# What Does a PepSY-like Protein Ask of a Small Binder?

What can a small protein do with an exposed tryptophan? On this target, a putative beta-lactamase-inhibitor-like PepSY-like domain-containing protein from Dysgonomonas, one such residue sits just before a glycine, at the end of a greasy helix. It is broad, flat and mostly nonpolar, with one N–H group that can hydrogen-bond. The binder is a minibinder of 66 residues built from three helices.

How is any of this known? Nobody has measured binding here: the structures and the effects described are all the output of a structure prediction model.

The target's sequence: MKRLLFLFLALSLVTGAFAGRWGRMTEIKANDLPQASKNIISKYFKGLSNVSFAGEWPDNYGVHLNGDYKLNFYKDGSLKEAEAKYKSLPMGILKELPREVHSYIESKYGKWSLKEVEVKRTRIEVELENGNLEAKLKFDRSGKLLKEKIDD

The starting design's sequence: MTEEEKEVQEAMKKLLEELQNKTFSEEELKEAKKKIQDLLQRMDKDNLQDQYLMGQIFKAFAKQLQ

Here is the predicted structure of the unmutated complex.
């Protein structure tokens, strides 16, 4: 076996699963995002000029924004996930979810930092922080609260 | 973004450009492998641009072996 093949095999063993997924991403421009995704960015994140990176996988889109926000969208452009590394996500993003979800979170957690929103096939999951407290909420897709846990 | 995070991204961009624009010797490939391993340790595994750059580096490195 050639030495060059051994170099490739050794590198692949270290990086295997990561290299597969990362290699399937195509870089795109912010304007190439689905219109629904661009609308979400415009409504809540002050426009496409705040997109620092956009990528496309076969079945979704990933976006980094100034301020260290990370967004993921389904192929139809609807919100799949939003994450904040430092500053809270804009609370307004909850208007992309059923009214009951937005109302509940605003009433009970309105002063908390919104860290993550995930829209799964059957569930909506929301994570918030306040100091050392972490709140994890799970709703069904109609907006009914299914689980709520606050940890220290 | 920290200065270290920016330095890692710039190093990945530089390595990718080199891999895409010239044919590496066997000795150069050994050096590139070490650099890839170092960058892989230092990159932010959750950063989309870091993921993209490293994915492109792997493809370009593999192409050099063909």
């Amino acid at each position: 076996m050639k030495r060059l093949l051994f170099l490739f095999l050794a590198l692949s063993l270290v990086t295997g699963a990561f290299a597969g997924r990362w290699g399937r991403m195509t870089e795109i421009k912010a304007n190439d995002l689905p219109q629904a995704s661009k609308n979400i960015i415009s409504k809540y994140f002050k426009g496409l000029s705040n997109v620092s990176f956009a990528g496309e996988w076969p079945d979704n889109y990933g976006v980094h924004l100034n301020g260290d926000y990370k967004l993921n969208f389904y192929k139809d452009g609807s919100l799949k996930e939003a994450e904040a590394k430092y500053k809270s996500l804009p609370m307004g993003i909850l208007k992309e979810l059923p009214r009951e979800v937005h109302s509940y979170i605003e009433s009970k957690y309105g002063k908390w930092s919104l860290k993550e929103v995930e829209v799964k096939r059957t569930r909506i999951e929301v994570e918030l922080e306040n100091g050392n407290l972490e709140a994890k909420l799970k709703f069904d897709r109609s907006g009914k609260l299914l689980k709520e846990k606050i940890d220290d | 973004m920290t200065e270290e995070e920016k330095e890692v991204q710039e190093a990945m961009k530089k390595l990718l450009e080199e891999l895409q624009n010239k044919t590496f010797s066997e000795e150069e490939l050994k050096e590139a492998k070490k650099k890839i391993q170092d960058l892989l340790q230092r990159m932010d595994k959750d950063n989309l641009q870091d993921q993209y750059l490293m994915g492109q580096i792997f493809k370009a490195f593999a192409k050099q072996l063909q």

Where does the starting design sit in the model? The tryptophan is the target's Trp22, and the binder's Leu40, Met43, Lys45, Gln51 and Met54 gather around it. To one side runs the target's helical surface, lined with Leu4, Leu7, Phe8 and Leu11. To the other lie strands carrying Phe53, Trp57, Val63, His64 and Lys70, where the binder's Leu48 settles. At the edges, the binder's Glu5 and Asp44 form salt bridges with the target's Lys85, and its Glu26 forms one with Arg3.

Each design below is compared with the reference, meaning the best design so far. The starting design is the first reference.

## Gln51Gly

Gln51, on the binder's third helix, lies against the target's Trp22. What happens if glycine takes its place and the side chain disappears?

The predicted effect is negative, so the reference stays as it is. Gly51 makes only faint contact with Trp22 and Met25. The binder's Leu40 and Met54 also come away from Trp22, and Leu40 leaves Thr15, while Phe58 gains Phe18. A likely reason is that glycine has no side chain with which to cover the tryptophan.

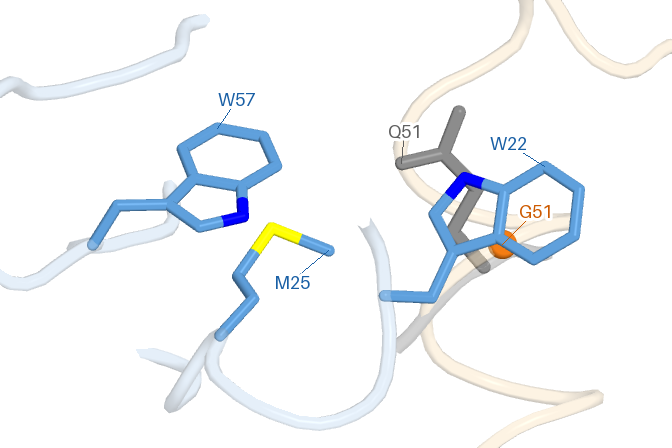
Close-up of Gln51Gly, with the old side chain in gray, the new one in orange and the target's Trp22, Met25 and Trp57 in blue. Only one of the repeated predictions is pictured each time, with dashes for its possible hydrogen bonds; only those that persist from model to model count as bonds in the text.

## Leu65Phe

Near the end of the third helix, the binder's Leu65 touches the target's Leu4 and Phe8. Does a larger, aromatic side chain do more there?

This substitution is predicted to be neutral, and the reference is kept. Phe65 touches Leu4, Leu7 and Phe8. Elsewhere, the binder's Lys33 picks up Leu7 and Leu40 loses Thr15. Both the old and the new residue are hydrophobic, which may be why the exchange matters so little.

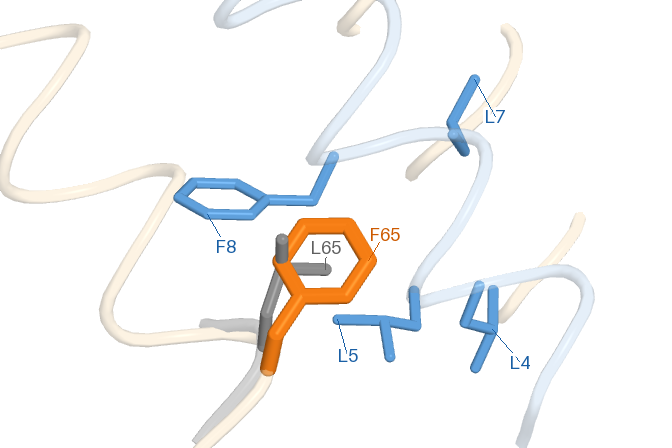
Close-up of Leu65Phe with the target's Leu4, Leu5, Leu7 and Phe8.

## Ala62Ile

The binder's Ala62, also on helix 3, rests its small methyl group against the target's Phe8. Is there room for the bulkier isoleucine?

Isoleucine is predicted to be tolerated, with no real change in binding, and is not carried forward. The binder settles somewhat differently on the target. Ile62 now only grazes Phe6 and Ala10, Ile36 trades Leu11 for Leu13, Phe58 reaches Leu13, and Phe61 reaches Leu9. Glu26 loses Arg3 altogether, salt bridge included. Perhaps the added bulk is absorbed by this movement, with gains and losses roughly cancelling.

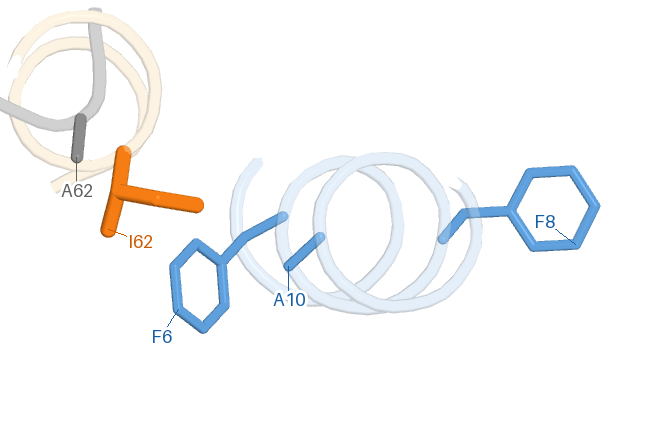
Close-up of Ala62Ile with the target's Phe6, Phe8 and Ala10.

## Gln20Glu

Gln20, on the binder's first helix, has no lasting contact with the target. Can a negative charge there still make a difference?

The predicted effect is neutral, and the reference does not change. Glu20 has no lasting contact either. Farther away, Lys33 gains Leu7, Glu26 no longer lies against Arg3, and the salt bridge from Asp44 to Lys85 is absent. A residue this remote from the target probably has little direct say in binding.

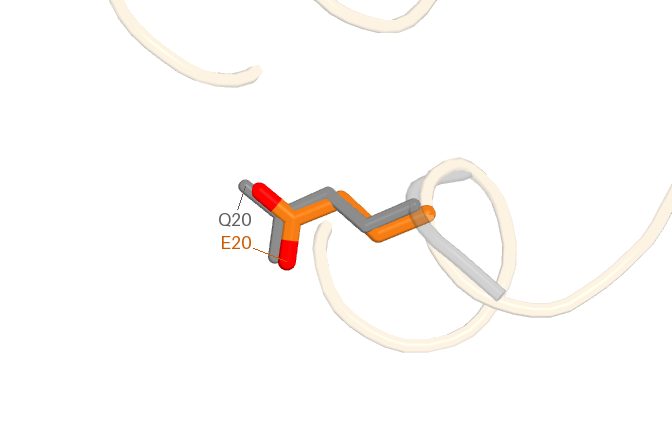
Close-up of Gln20Glu, where no target residue is close enough to be drawn.

## Lys33Gln

The binder's Lys33, on helix 2, makes slight contact with the target's Leu7 and Ala10. What if the positive charge is removed but the side chain stays polar?

Glutamine is expected to bind about as well as the reference, which remains in place. Gln33 does lie against Leu7, and the binder's Leu29 reaches Leu4, but Glu26 loses both its packing and its salt bridge with Arg3. Glutamine is uncharged yet still polar, so it may profit little from greasy neighbors.

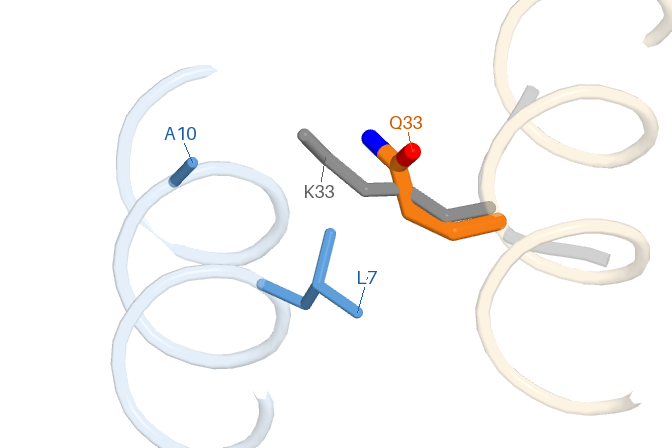
Close-up of Lys33Gln with the target's Leu7 and Ala10.

## Asn47Asp

Asn47 sits in the loop just before the binder's third helix, in light contact with the target's His64. How does aspartate, almost the same shape but negatively charged, fare in its place?

It is expected to be a weaker binder, and the reference is retained. The contact with His64 looks as light as before. Leu40 gains Val14, and the salt bridge between Asp44 and Lys85 goes, though Gln20Glu loses that bridge too without a predicted cost. The contacts therefore do not account for the result; the new negative charge is a possible cause.

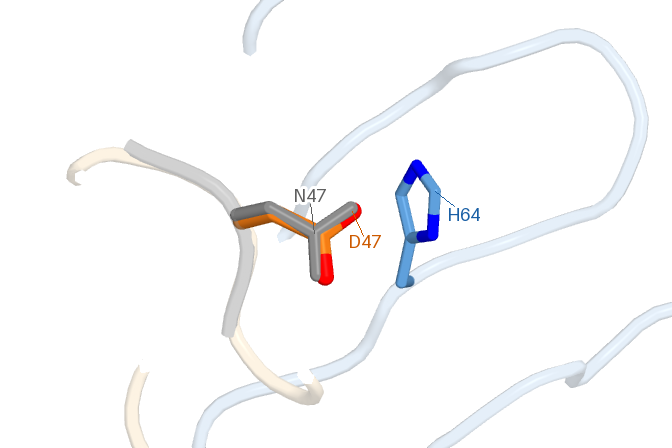
Close-up of Asn47Asp with the target's His64.

## Asn47Ser

The same Asn47, still lightly touching His64, can also become serine, which is smaller and uncharged. Does avoiding the charge avoid the problem?

No: this substitution, too, is predicted to be deleterious, and asparagine stays in the reference. Ser47 keeps the light touch on His64. Salt bridges to Lys85 from both Glu5 and Asp44 vanish, and Glu26 no longer rests against Arg3. Serine lacks asparagine's amide group, which may matter here, although the local contact does not show how.

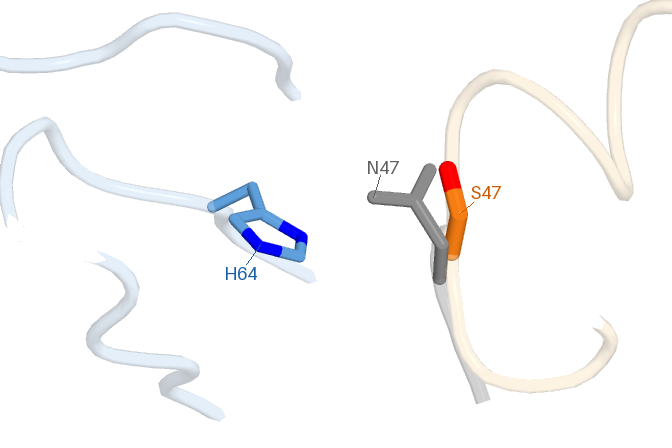
Close-up of Asn47Ser with the target's His64.

## Lys45Pro

In the same loop, the binder's Lys45 lays its long side chain against the target's Trp22. Can the compact, rigid proline replace it?

Proline is predicted to be damaging, and the reference keeps its lysine. Pro45 is left with a marginal contact to Trp22, while Leu40 loses Thr15 and Ala62 loses Phe8. The likeliest reading is that proline is too short to cover the tryptophan as lysine's carbon chain does.

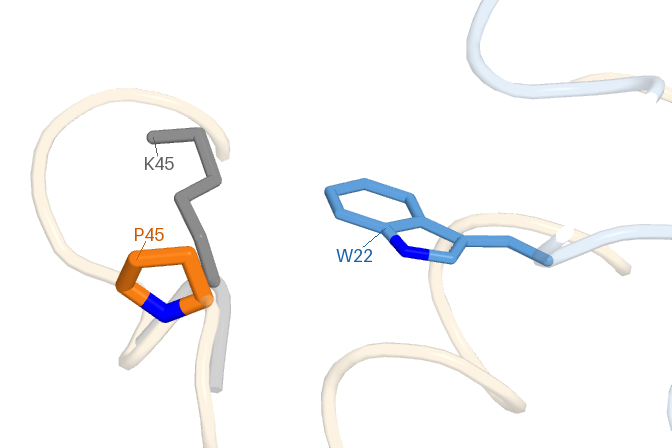
Close-up of Lys45Pro with the target's Trp22.

## Lys30Asp

Lys30, on the binder's second helix, lies against the target's Leu7 but sits near Arg3, which carries the same positive charge. Does reversing the binder's charge help?

The predicted effect is neutral, so nothing is carried forward. Asp30 makes only weak contact with Arg3 and Leu7, with no salt bridge to the arginine, and the bridge from Asp44 to Lys85 is lost. Relief from the like charges may be offset by the weaker contact with Leu7.

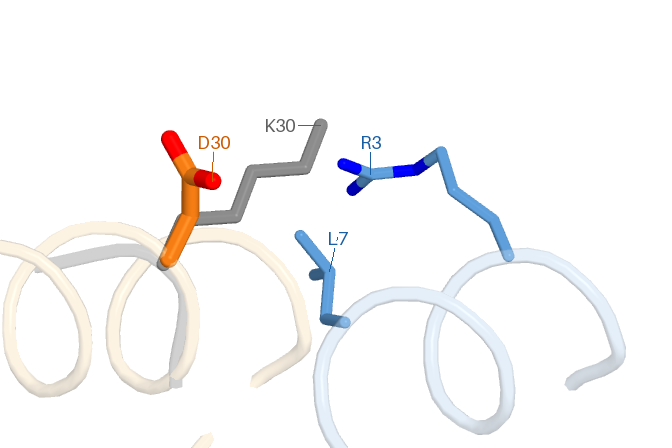
Close-up of Lys30Asp with the target's Arg3 and Leu7.

## Lys33Met

Back at Lys33, with its slight contact to Leu7 and Ala10, the side chain can also be made hydrophobic. What does methionine do among the target's leucines?

The predicted effect is positive, and this design becomes the new reference. Met33 nestles against Leu4, Leu7 and Phe8. Glu26 gives up Arg3 and instead lies against Met1, its side chain hydrogen-bonding to that residue's backbone; Leu40 gains Leu11 as Ile36 loses it. The probable gain is one of polarity: a flexible, greasy side chain suits this surface better than a charged one.

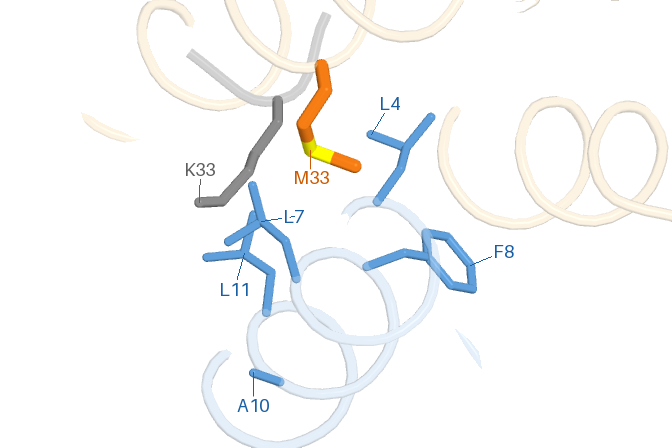
Close-up of Lys33Met with the target's Leu4, Leu7, Phe8, Ala10 and Leu11.

## Leu48Phe

At the start of the third helix, the binder's Leu48 is surrounded by the target's Phe53, Trp57, Gly62, Val63, His64 and Lys70. Is leucine enough, or does an aromatic ring serve better?

Phenylalanine is expected to be a stronger binder than the reference and takes over that role, with Met33 retained. Phe48 keeps all those neighbors and adds Asn72, and its backbone hydrogen-bonds to His64. Next door, Asn47 now sits more firmly against His64. The larger aromatic side chain probably offers more surface to this partly aromatic site.

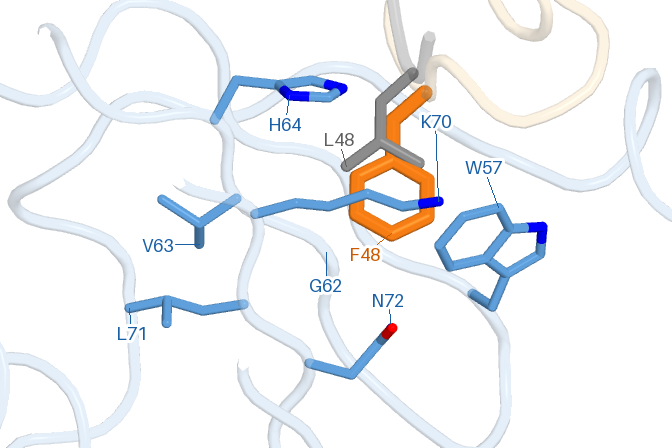
Close-up of Leu48Phe with the target's Trp57, Gly62, Val63, His64, Lys70, Leu71 and Asn72.

## Gln37Met

Gln37, on the binder's second helix, just grazes the target's Leu7 and Leu11. If methionine is placed here, does it find the same greasy surface?

The substitution is predicted to be neutral, and the reference stands. Met37 grazes the same two leucines and gains no firmer hold. A hydrophobic side chain probably adds little where it makes so little contact.

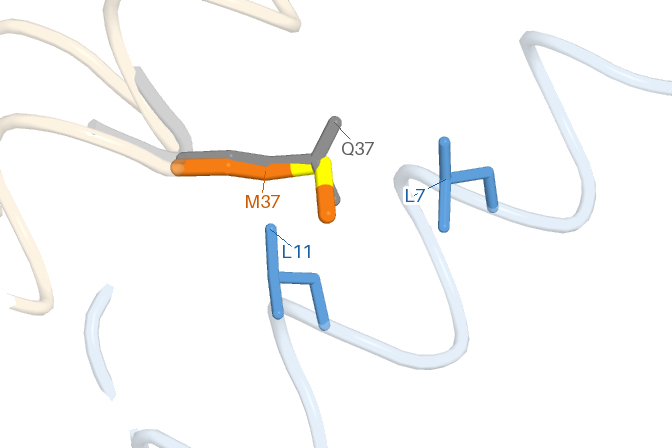
Close-up of Gln37Met with the target's Leu7 and Leu11.

## Leu65Gln

In the current reference, the binder's Leu65 rests on the target's Phe8. What is the price of making this residue polar?

There is none to speak of: glutamine is predicted to be tolerated, though it brings no gain and is not adopted. Gln65 leaves Phe8 and has just a faint contact with Leu5. The leucine's contact with Phe8 seems to contribute little to the predicted binding.

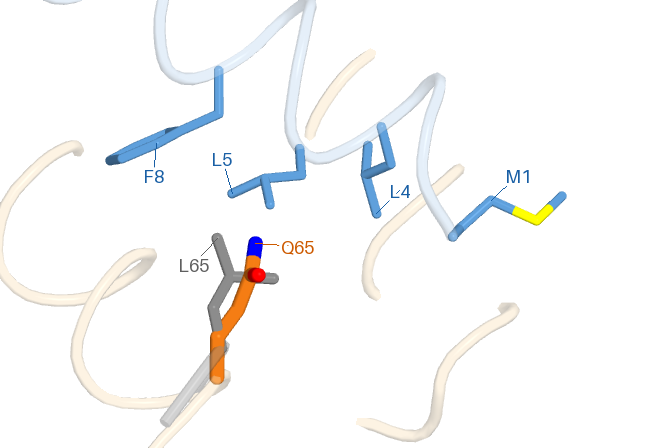
Close-up of Leu65Gln with the target's Met1, Leu4, Leu5 and Phe8.

## Asn47Glu

Asn47 now lies against the target's His64. Could glutamate, longer and negatively charged, make more of that histidine?

The predicted effect is strongly negative, and the reference keeps Asn47. Yet Glu47 stays against His64 and even hydrogen-bonds to it, so the local contacts do not explain the large loss. As with aspartate, the negative charge is a suspect, but only that.

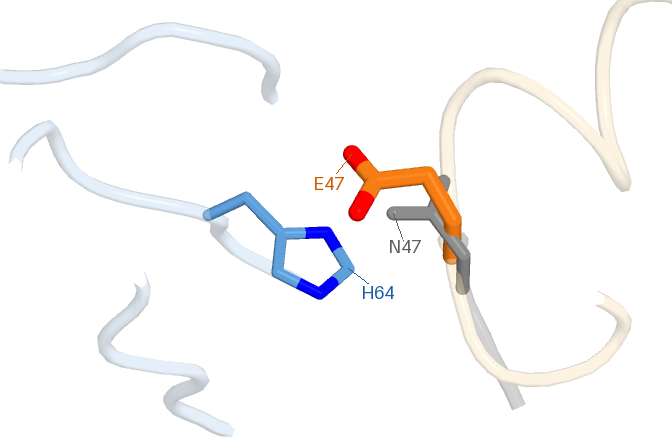
Close-up of Asn47Glu with the target's His64.

## Met33Tyr

Met33 lies among the target's Leu4, Leu7 and Phe8. Does tyrosine, with its ring and hydroxyl group, improve on it?

Tyrosine is predicted to be neutral relative to methionine, which stays. Tyr33 keeps the three contacts, adds Leu11, and forms a side-chain hydrogen bond to the backbone of Leu7. Its aromatic ring may simply replace methionine's greasy surface, and the extra contacts bring no predicted advantage.

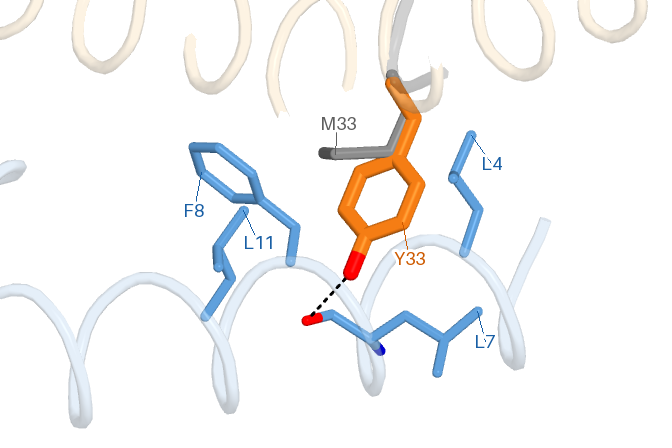
Close-up of Met33Tyr with the target's Leu4, Leu7, Phe8 and Leu11.

## Ala62Arg

Ala62 touches the target's Phe8 and Phe18 in the reference. What becomes of that contact when the small residue turns into a long, charged arginine?

It survives, and the design is expected to bind about as well as the reference, which is left unchanged. Arg62 touches the same two phenylalanines, while Leu65 gains Leu4 and Leu5. Arginine's carbon chain can lie against aromatic rings, which may be why its charge does no predicted harm.

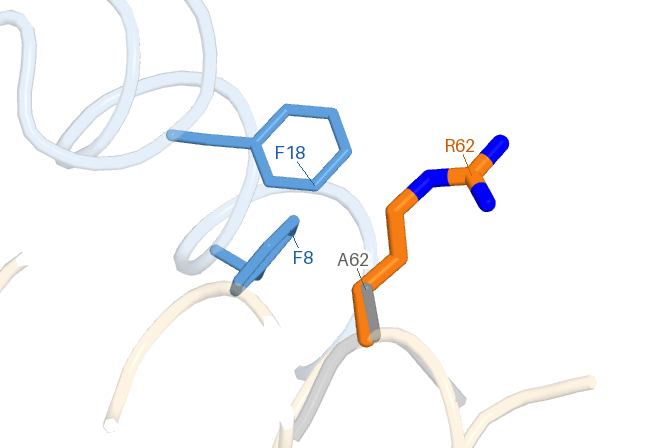
Close-up of Ala62Arg with the target's Phe8 and Phe18.

## Leu65Ala

Leu65 still rests on the target's Phe8. What if most of its side chain is simply cut away?

Alanine is predicted to be tolerated, with neither gain nor loss, and the reference keeps leucine. Ala65 gives up Phe8 and has only a weak contact with Leu5. As with glutamine, losing the contact costs nothing noticeable, so this spot appears undemanding.

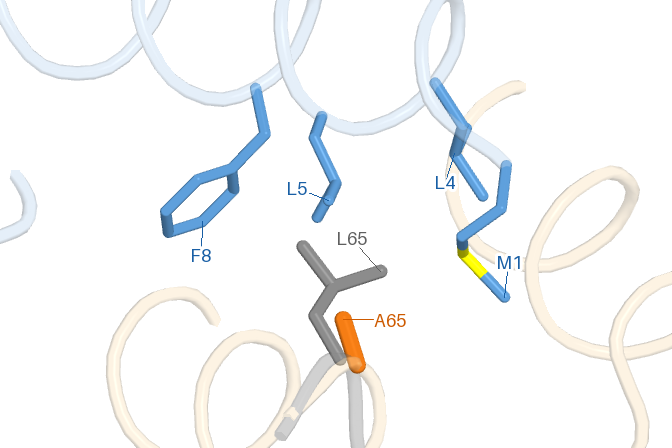
Close-up of Leu65Ala with the target's Met1, Leu4, Leu5 and Phe8.

## Phe48Gln

Phe48 lies against the target's Phe53, Trp57, Gly62, Val63, His64, Lys70 and Asn72, and its backbone hydrogen-bonds to His64. Can a polar side chain hold this place through hydrogen bonds instead?

Glutamine is predicted to be severely damaging, and Phe48 remains in the reference. Gln48 does hydrogen-bond to Trp57 and Asn72, and the backbone bond to His64 persists. But it no longer packs against Trp57, Val63 or Asn72, and the backbone hydrogen bond from Asp46 to Lys70 disappears. The new polar contacts probably cannot make up for the lost hydrophobic surface.

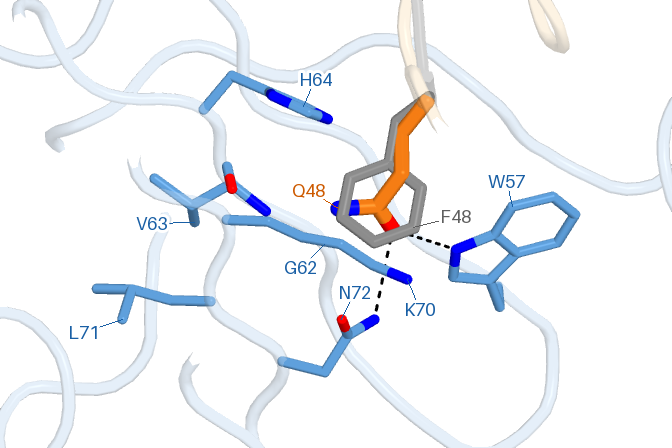
Close-up of Phe48Gln with the target's Trp57, Gly62, Val63, His64, Lys70, Leu71 and Asn72.

## Which design comes out best?

The overall best is the starting design with Lys33Met + Leu48Phe. It is expected to be a much stronger binder than the start, and each substitution is predicted to be advantageous when it is added.

The best design's sequence: MTEEEKEVQEAMKKLLEELQNKTFSEEELKEAMKKIQDLLQRMDKDNFQDQYLMGQIFKAFAKQLQ

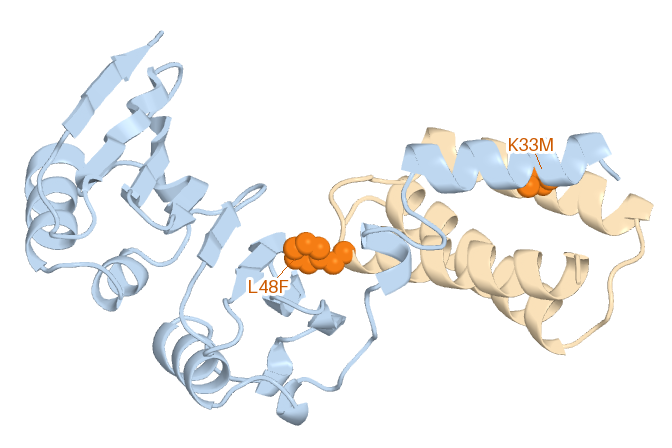
The whole final complex, with the target in pale blue, the binder in pale orange and the side chains that differ from the start as orange spheres.

## What does this target want from a binder?

Which position matters most? Among those tested, the predictions favor position 48 as the core of the contact with the strands. It wants a large hydrophobic side chain: phenylalanine is preferred to leucine, and glutamine is to be avoided even though it finds hydrogen bonds.

What suits the helical surface of Leu4, Leu7 and Phe8? At position 33, methionine is favored over lysine, and tyrosine does equally well. Glutamine gains nothing over lysine. Greasy character is not rewarded everywhere, however, since methionine at position 37 makes no predicted difference.

How should Trp22 be covered? The predictions favor side chains with some length: glutamine rather than glycine at position 51, and lysine rather than proline at position 45.

What about the loop beside His64? Asparagine at position 47 is best left alone. Aspartate, serine and especially glutamate are all predicted to weaken binding, for reasons the contacts leave open.

Where is there freedom? Position 65 accepts phenylalanine, glutamine or alanine, and position 62 accepts isoleucine or arginine, all without a noticeable predicted change. Glutamate at position 20 and aspartate at position 30 are likewise neutral, so these places could be altered for other purposes. Other contacts, such as those of the binder's Tyr52 and Phe58, were never varied, and their importance remains an open question.